Side-chain replacements in a minibinder for a bacterial HU domain-containing protein

The target was a bacterial HU domain-containing protein.

Target sequence: MAIKFNVIERGEPGVVGGGTKKYYASPQMNGELDLEDLTKAIEKISTVSGADIRAVVYAMVDVMKDSLANGRIVRLGDLGSLRVSISSEGKATAEEVNASTIKGARVLFSPGKELKDMLKTVTYTRES

Starting minibinder sequence: GKISPAAQAARVRRLGATWKLLVFALYGSELTEERAAEVERQMDEKTEEIVEKYKNVADDSEEVKGRIARDIVREFEKIINQ

The two are predicted to dock like this:
Amino acid sequence: MAIKFNVIERGEPGVVGGGTKKYYASPQMNGELDLEDLTKAIEKISTVSGADIRAVVYAMVDVMKDSLANGRIVRLGDLGSLRVSISSEGKATAEEVNASTIKGARVLFSPGKELKDMLKTVTYTRES
Amino acid sequence: GKISPAAQAARVRRLGATWKLLVFALYGSELTEERAAEVERQMDEKTEEIVEKYKNVADDSEEVKGRIARDIVREFEKIINQ
Repeated sequence: MAIKFNVIERGEPGVVGGGTKKYYASPQMNGELDLEDLTKAIEKISTVSGADIRAVVYAMVDVMKDSLANGRIVRLGDLGSLRVSISSEGKATAEEVNASTIKGARVLFSPGKELKDMLKTVTYTRES
Repeated sequence: GKISPAAQAARVRRLGATWKLLVFALYGSELTEERAAEVERQMDEKTEEIVEKYKNVADDSEEVKGRIARDIVREFEKIINQ
């Protein structure tokens, strides 16, 4: 089990003007597992049909969207959790803060224990 | 198309069983045997309530299947996170 990586050259992160050039590892992706692939894999190891798997996955996404939009944290057990994070302008007084002060939002994923433990055992292989 | 009450009940139970499998795959390492048994009991009970909710819905459309799936996911989420 190995993550392949390439070597890249770039300036120093966070240094004005880029600093001196340095060399860094950059991961090389090894394809993707899409929903169709995942559905087929689950169907092979279980008694449930692919159509039923897709129905509950679609329902899961819809229920998660509704919960996130209401400011709830979505917890998915060993997989991890999702939440909405916002960014805001700074104001001199609390009274000046309102919805228009919010600059944007993003969905953040926090990995669960199983994913964190996986990272502790993964190895790295230079591609070239 | 149309679906008989027995076939609709079977569909609700299959979708409930499908989501129950996923829930225990996601949470199984965190549950004691006692908590897992209680959660399963409540999920099975809730599935039967949803069977009753849809007993007179003869619609075999993807829209109704989606509603059933969402009800199951929503209710099971309440159970597992209590």

All structures and effects on binding described here were computed from models of the complex, not measured.

(1) With the starting design as the template, binder Val23 in helix 1 was changed to Phe. The replacement was predicted to be severely damaging. Val23 had made no consistent contact with the target, yet with Phe the complex could no longer be modelled reliably. Lost contacts do not explain this, although the larger ring may have disturbed the binder's own packing.

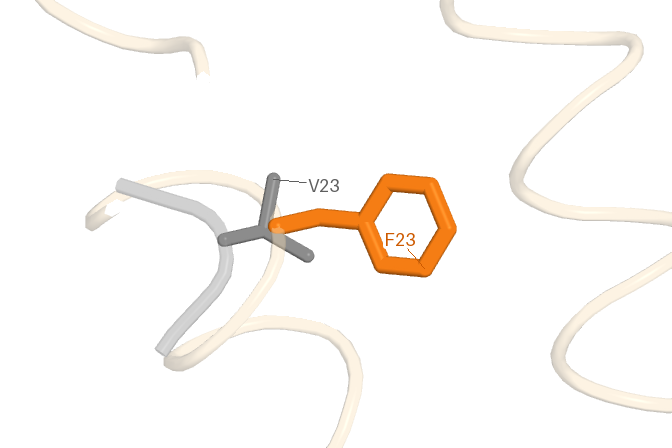
Binder Val23 to Phe, with no target residue near enough to draw; close-ups show the old side chain in gray, the new one in orange and target residues in blue. These views use one predicted model apiece and draw its polar contacts as dashes; some don't hold up in repeat predictions, and the text doesn't count them.

(2) Leu15 to Met and Glu30 to Asp, both in helix 1 of the binder, together ranked far lower than the template. Leu15 had rested against target Asp52, while Glu30 lay against target Gly77 and near the like charge of Asp78. Both replacements were chemically conservative, but the variant had no dependable binding geometry, and the effect could not be assigned to either.

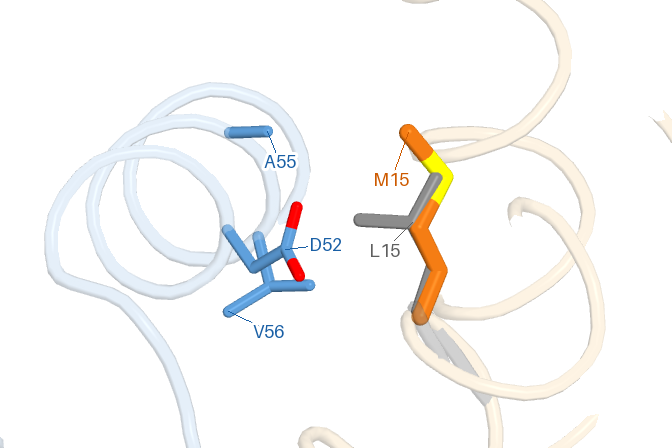
Binder Leu15 to Met, superimposed on the template's pose, with target Asp52, Ala55 and Val56.

(3) Tyr27 to Phe, in helix 1 of the binder, was predicted to be advantageous. Tyr27 had hydrogen-bonded to the backbone of target Arg75 and lain against Leu76 and Gly77. Phe gave up the hydrogen bond but kept the packing, and binder Leu21 gained a contact with target Val48. The ring thus appeared to be the useful part, perhaps because an interfacial hydroxyl does not always repay the cost of leaving water. This variant became the template.

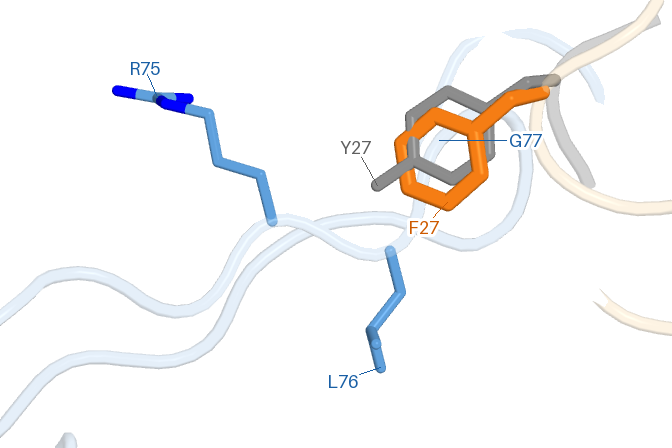
Binder Tyr27 to Phe, with target Arg75, Leu76 and Gly77.

(4) For binder Leu26 to Trp, in helix 1, the predicted effect was strongly negative. The main-chain hydrogen bond between this position and target Asp78 survived, and the indole reached target Met60, but binder Thr18 lost contact with target Val56. The bulky ring may have made its new contact at the price of unseating another part of the helix.

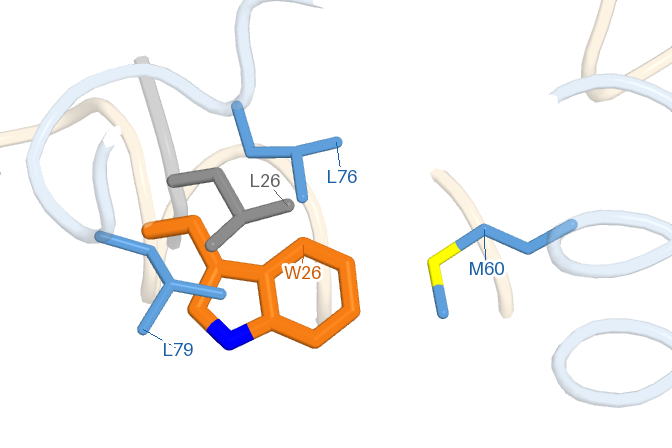
Binder Leu26 to Trp, with target Met60, Leu76 and Leu79.

(5) Lys65 to Arg and Ala69 to Val were combined in helix 3 of the binder, and the variant was predicted to bind much more weakly. In the template, Lys65 formed a salt bridge with target Asp52, and Ala69 only grazed target Ala55 and Ala59. No trustworthy complex emerged for the variant. Since Arg preserves the charge, crowding by the branched Val was a plausible cause, but neither replacement was examined alone.

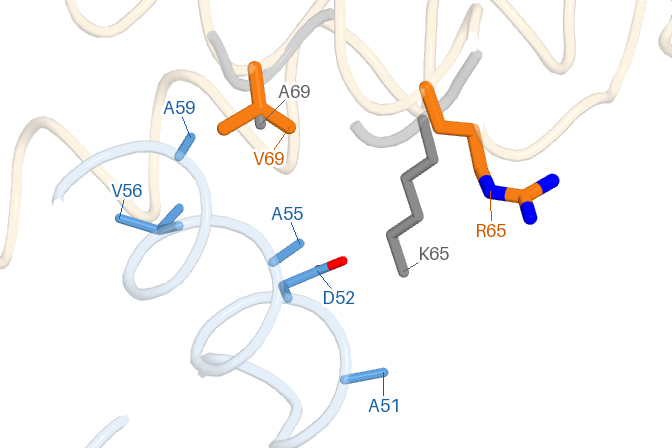
Binder Lys65 to Arg and Ala69 to Val, with target Ala51, Asp52, Ala55, Val56 and Ala59.

(6) Binder Ala25 to Glu in helix 1, with Arg70 to Met in helix 3, was predicted to be highly damaging. Ala25 had sat at the edge of target Asp78, and Arg70 had lain across target Ala59 and Asp62, forming a salt bridge with the latter. The variant's placement was uncertain. Adding an acid near one aspartate and removing the partner of another could each have been unfavorable.

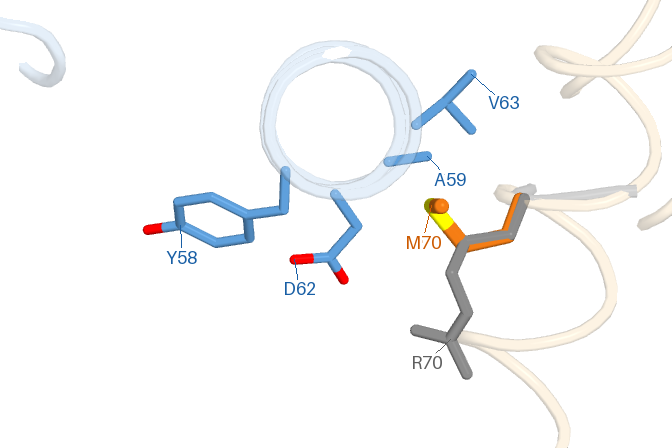
Binder Arg70 to Met, superimposed on the template's pose, with target Tyr58, Ala59, Asp62 and Val63.

(7) The variant carrying Val73 to Met and Arg74 to Met, in binder helix 3, ranked far below the template. Val73 had fitted against a hydrophobic patch formed by target Ala59, Met60 and Val63, whereas Arg74 merely brushed Val63. The new side chains could not be located with confidence. The patch may suit compact Val better than long Met, though the lost charge at position 74 could also have mattered.

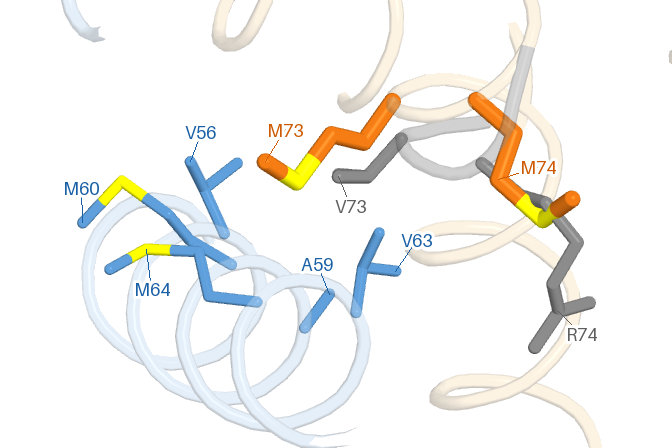
Binder Val73 to Met and Arg74 to Met, with target Val56, Ala59, Met60, Val63 and Met64.

(8) Thr18 to Phe and Trp19 to Ile, neighbors in binder helix 1, had a large negative predicted effect. Thr18 had contacted target Val48, Asp52, Ile53 and Val56, and Phe kept all but Asp52. Trp19 had spanned target Val56 and Met60, whereas Ile reached only Val56. Binder Leu21 also parted from target Val48, suggesting that the redistributed bulk changed how the helix lay on the target.

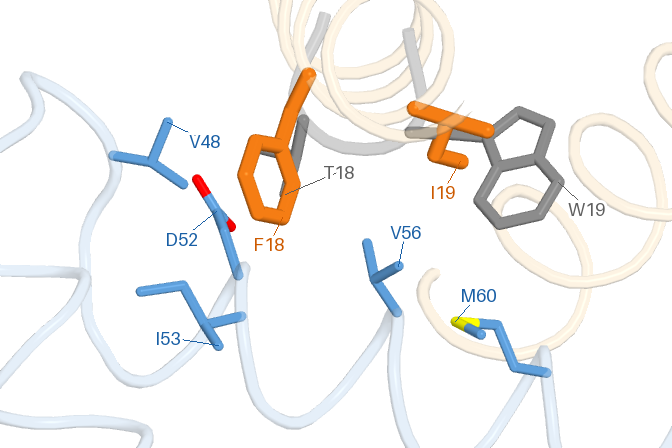
Binder Thr18 to Phe and Trp19 to Ile, with target Val48, Asp52, Ile53, Val56 and Met60.

(9) Ala69 to Ser, in binder helix 3, was predicted to weaken binding greatly. Ala69 had made only glancing contact with target Ala55 and Ala59, yet adding a hydroxyl left the complex without a well-defined arrangement. Such light contacts hardly account for the size of the effect. A polar group may be poorly accommodated beside these methyl groups, and Ser also favors a helix less than Ala does.

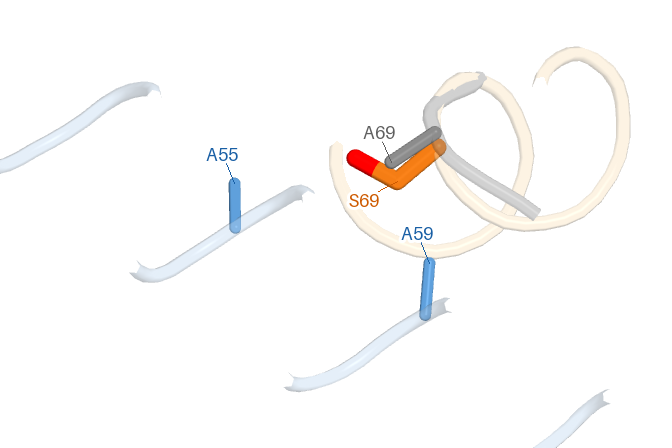
Binder Ala69 to Ser, superimposed on the template's pose, with target Ala55 and Ala59.

(10) Binder Glu30 to Ile in helix 1 was paired with Glu77 to Arg in helix 3, and the variant ranked much lower. Glu30 had been close to the like-charged target Asp78, while Glu77 had formed a salt bridge with target Arg72. The model gave no reliable contacts for the variant. Repulsion between the new Arg and target Arg72 may have outweighed any relief from removing the acid at position 30.

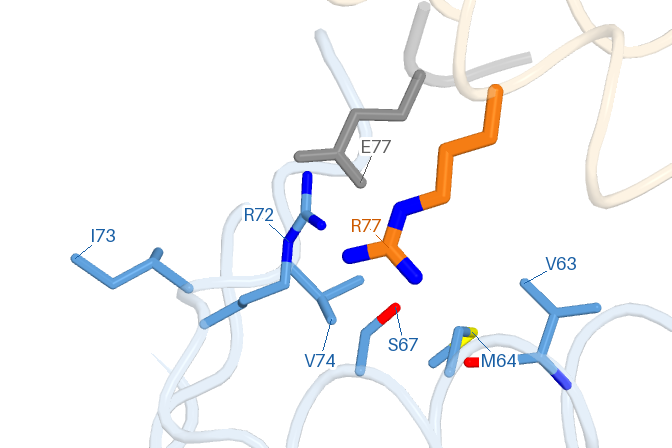
Binder Glu77 to Arg, superimposed on the template's pose, with target Val63, Met64, Ser67, Arg72, Ile73 and Val74.

(11) Leu21 to Ser and Leu26 to Met, in binder helix 1, were jointly predicted to be very damaging. Leu21 had covered target Val48, and the backbone of Leu26 had hydrogen-bonded to that of target Asp78. No convincing binding mode was found for the variant. Ser would offer Val48 little nonpolar surface, but its effect could not be separated from that of the more flexible Met.

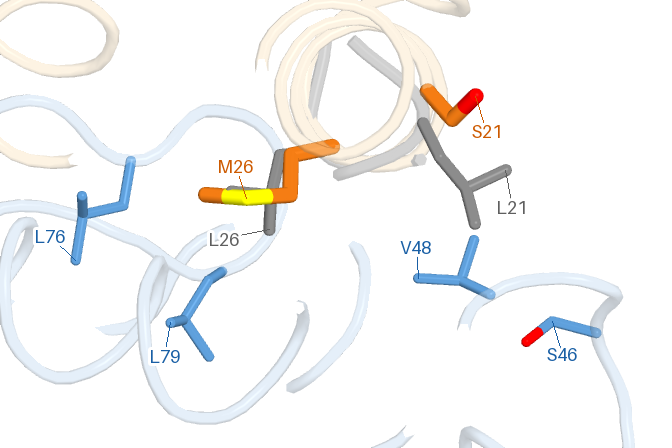
Binder Leu21 to Ser and Leu26 to Met, with target Ser46, Val48, Leu76 and Leu79.

(12) With Leu21 to Thr in helix 1 and Lys65 to His in helix 3, the binder was predicted to bind more weakly. Thr21 did not maintain the contact with target Val48. His65 lay against target Ala51 and Ala55 but offered Asp52 a hydrogen bond in place of the salt bridge, and binder Thr18 drew away from target Asp52 and Ile53. The new packing apparently did not make up for these losses.

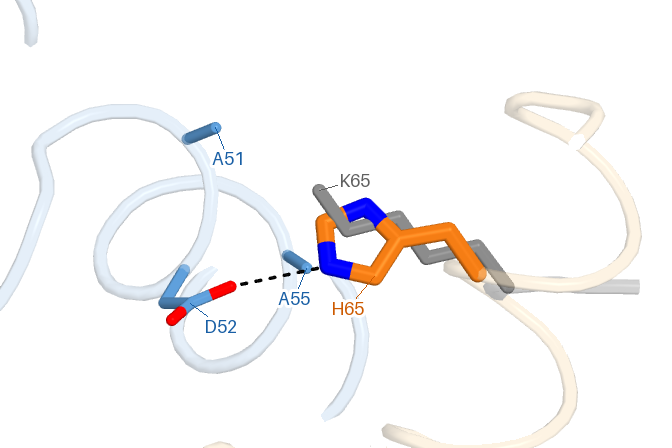
Binder Lys65 to His, with target Ala51, Asp52 and Ala55.

(13) Lys65 to Ile, made alone in binder helix 3, ranked lower than the template. The salt bridge with target Asp52 disappeared, and Ile found no lasting contact in its place. Because nothing else was replaced, this variant gave the most direct indication that the reach and positive charge of Lys were useful here.

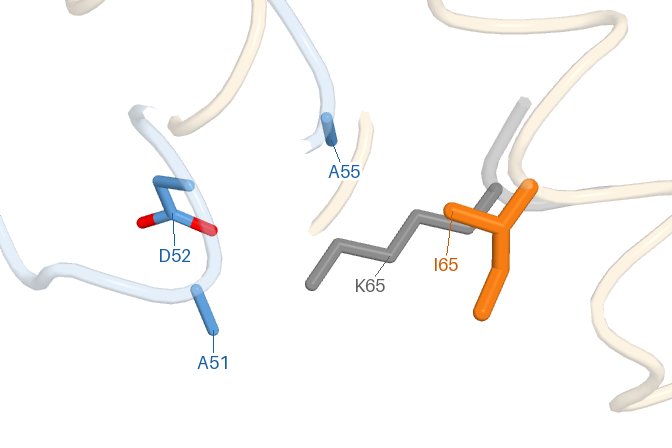
Binder Lys65 to Ile, with target Ala51, Asp52 and Ala55.

(14) For binder Ala25 to Met in helix 1 together with Glu77 to Phe in helix 3, the predicted effect was positive. Ala25 had scarcely reached target Asp78, whereas Met extended to target Ile45. Phe77 traded the salt bridge with target Arg72 for packing against Met60 and Leu76. Elsewhere, binder Leu22 met target Ile42, and binder Ala69 met target Val56. Wider hydrophobic contact probably explained the gain, though neither replacement could be credited alone. Both were carried forward in the new template.

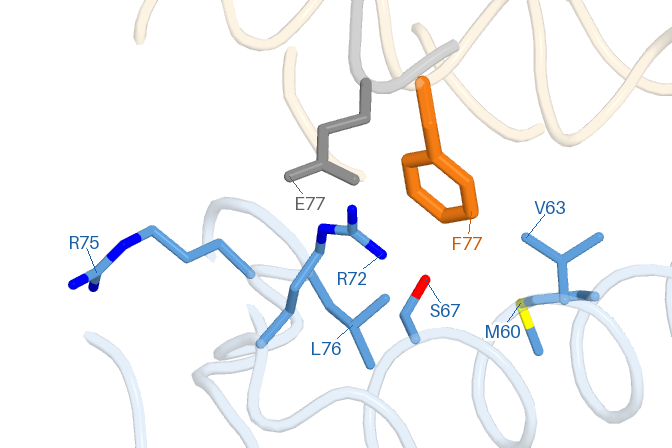
Binder Glu77 to Phe, with target Met60, Val63, Ser67, Arg72, Arg75 and Leu76.

(15) Binder Ser29 to Gly in helix 1 and Lys65 to Ala in helix 3 were together predicted to be strongly damaging. Gly lost the hydrogen bond that Ser had made to target Asp78 and retained only a marginal contact. Ala lost the salt bridge to target Asp52, and binder Ala69 separated from target Val56. The drop exceeded that for Lys65 to Ile, which hinted at a role for Ser29, although both the template and the residue at position 65 differed.

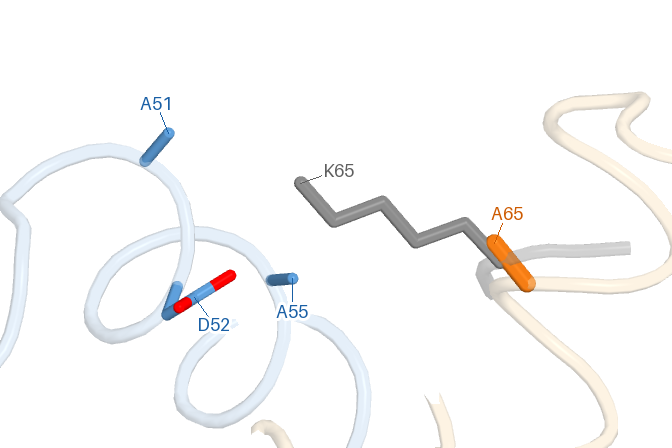
Binder Lys65 to Ala, with target Ala51, Asp52 and Ala55.

(16) Combining binder Leu26 to Gln in helix 1 with Ala69 to Arg in helix 3 gave a variant that ranked far lower. In this template, Leu26 touched target Leu79 besides making its backbone hydrogen bond to Asp78, and Ala69 adjoined target Val56. The variant could not be positioned reliably. Both replacements put polar groups where nonpolar surfaces had met, and Arg was probably also too large for its site.

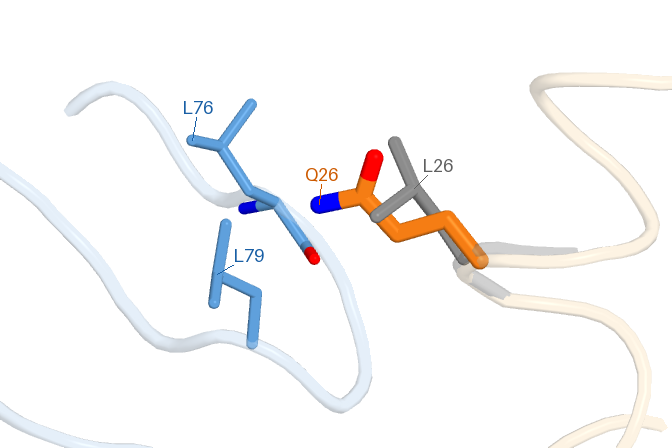
Binder Leu26 to Gln, superimposed on the template's pose, with target Leu76 and Leu79.

(17) With Trp19 to Ala in helix 1, the binder was predicted to bind more tightly. Trp had covered target Val56 and Met60. Ala kept only Val56, but binder Leu22 now engaged both residues. Contacts of binder Ala69 with target Val56 and of binder Phe77 with target Leu76 were lost. Removing the indole may have let Leu22 settle onto the target helix, a gain not seen when Ile19 accompanied Phe18. This variant became the template.

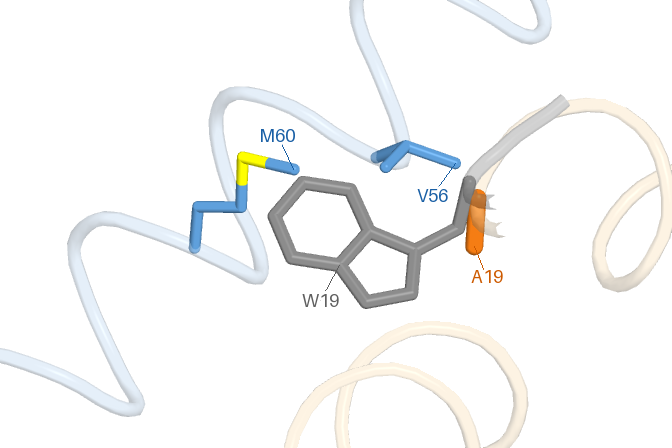
Binder Trp19 to Ala, with target Val56 and Met60.

(18) Thr18 to Met and Ser29 to Tyr, in binder helix 1, had a strongly negative predicted effect. Met18 kept target Val48, Ile53 and Val56 and exchanged Asp52 for Ile42. Tyr29 lay against target Asp78 and Glu114 without the hydrogen bond that Ser had made to Asp78. Binder Phe77 gained contact with target Met60, but binder Ala19, Leu21 and Leu22 lost target Val56, Val48 and Ile42, respectively. The larger side chains seemed to make their contacts at their neighbors' expense.

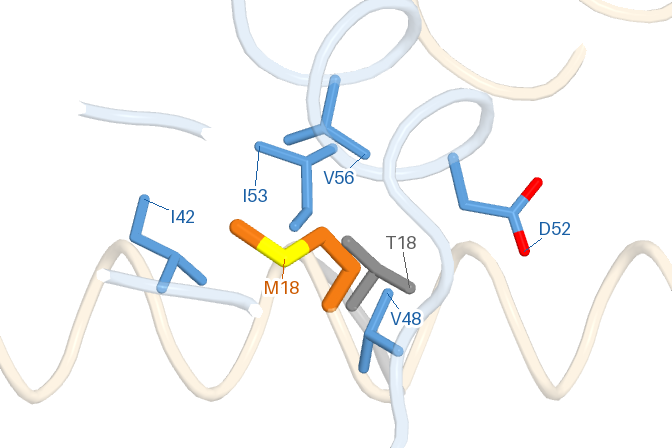
Binder Thr18 to Met, with target Ile42, Val48, Asp52, Ile53 and Val56.

The best design overall was variant 17, which carried Trp19 to Ala, Ala25 to Met, Tyr27 to Phe and Glu77 to Phe. It ranked far higher than the starting design, and its interface was predicted with confidence.

Final sequence: GKISPAAQAARVRRLGATAKLLVFMLFGSELTEERAAEVERQMDEKTEEIVEKYKNVADDSEEVKGRIARDIVREFFKIINQ

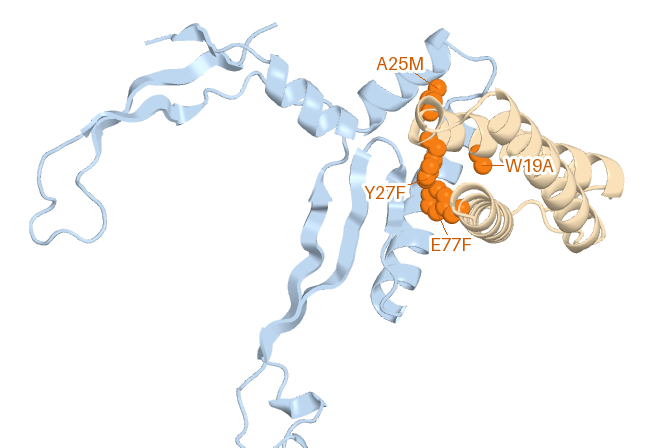
The whole final complex, with the target in pale blue, the binder in pale orange and the side chains that differ from the start as orange spheres.

The predictions favored a binder that presented closely fitted, mostly nonpolar side chains from helices 1 and 3. In helix 1, compact Thr18 lay against target Val48, Asp52, Ile53 and Val56, and Leu21 covered target Val48. A small residue at position 19 appeared to leave room for Leu22 to span target Ile42, Val56 and Met60. Phe was preferred to Tyr at position 27, against target Leu76 and Gly77. In helix 3, the models favored Ala at position 69 and retained Val73 against target Ala59, Met60 and Val63. Binder Met25 and Phe77 were favored as a pair, although in the final model Met25 lay against target Ile42 and Phe77 was not among the steady contacts.

Around this nonpolar center, the favored design supplied partners for the target's aspartates. Binder Arg14 and Lys65 formed salt bridges with target Asp52, and binder Arg70 formed one with target Asp62. Binder Ser29 and the backbone of Leu26 hydrogen-bonded to target Asp78. Among these polar side chains, only Lys65 was replaced on its own, and Arg14 was never varied.

Single replacements in the binder argued against Phe at position 23, Trp at 26, Ile at 65 and Ser at 69. Paired replacements argued, less directly, against enlarging positions 18, 69 and 73, placing polar residues at 21 and 26, or giving up Ser29 and Arg70. Overall, the predictions favored added hydrophobic contact where there appeared to be room for it, with the polar links to the target's aspartates left intact.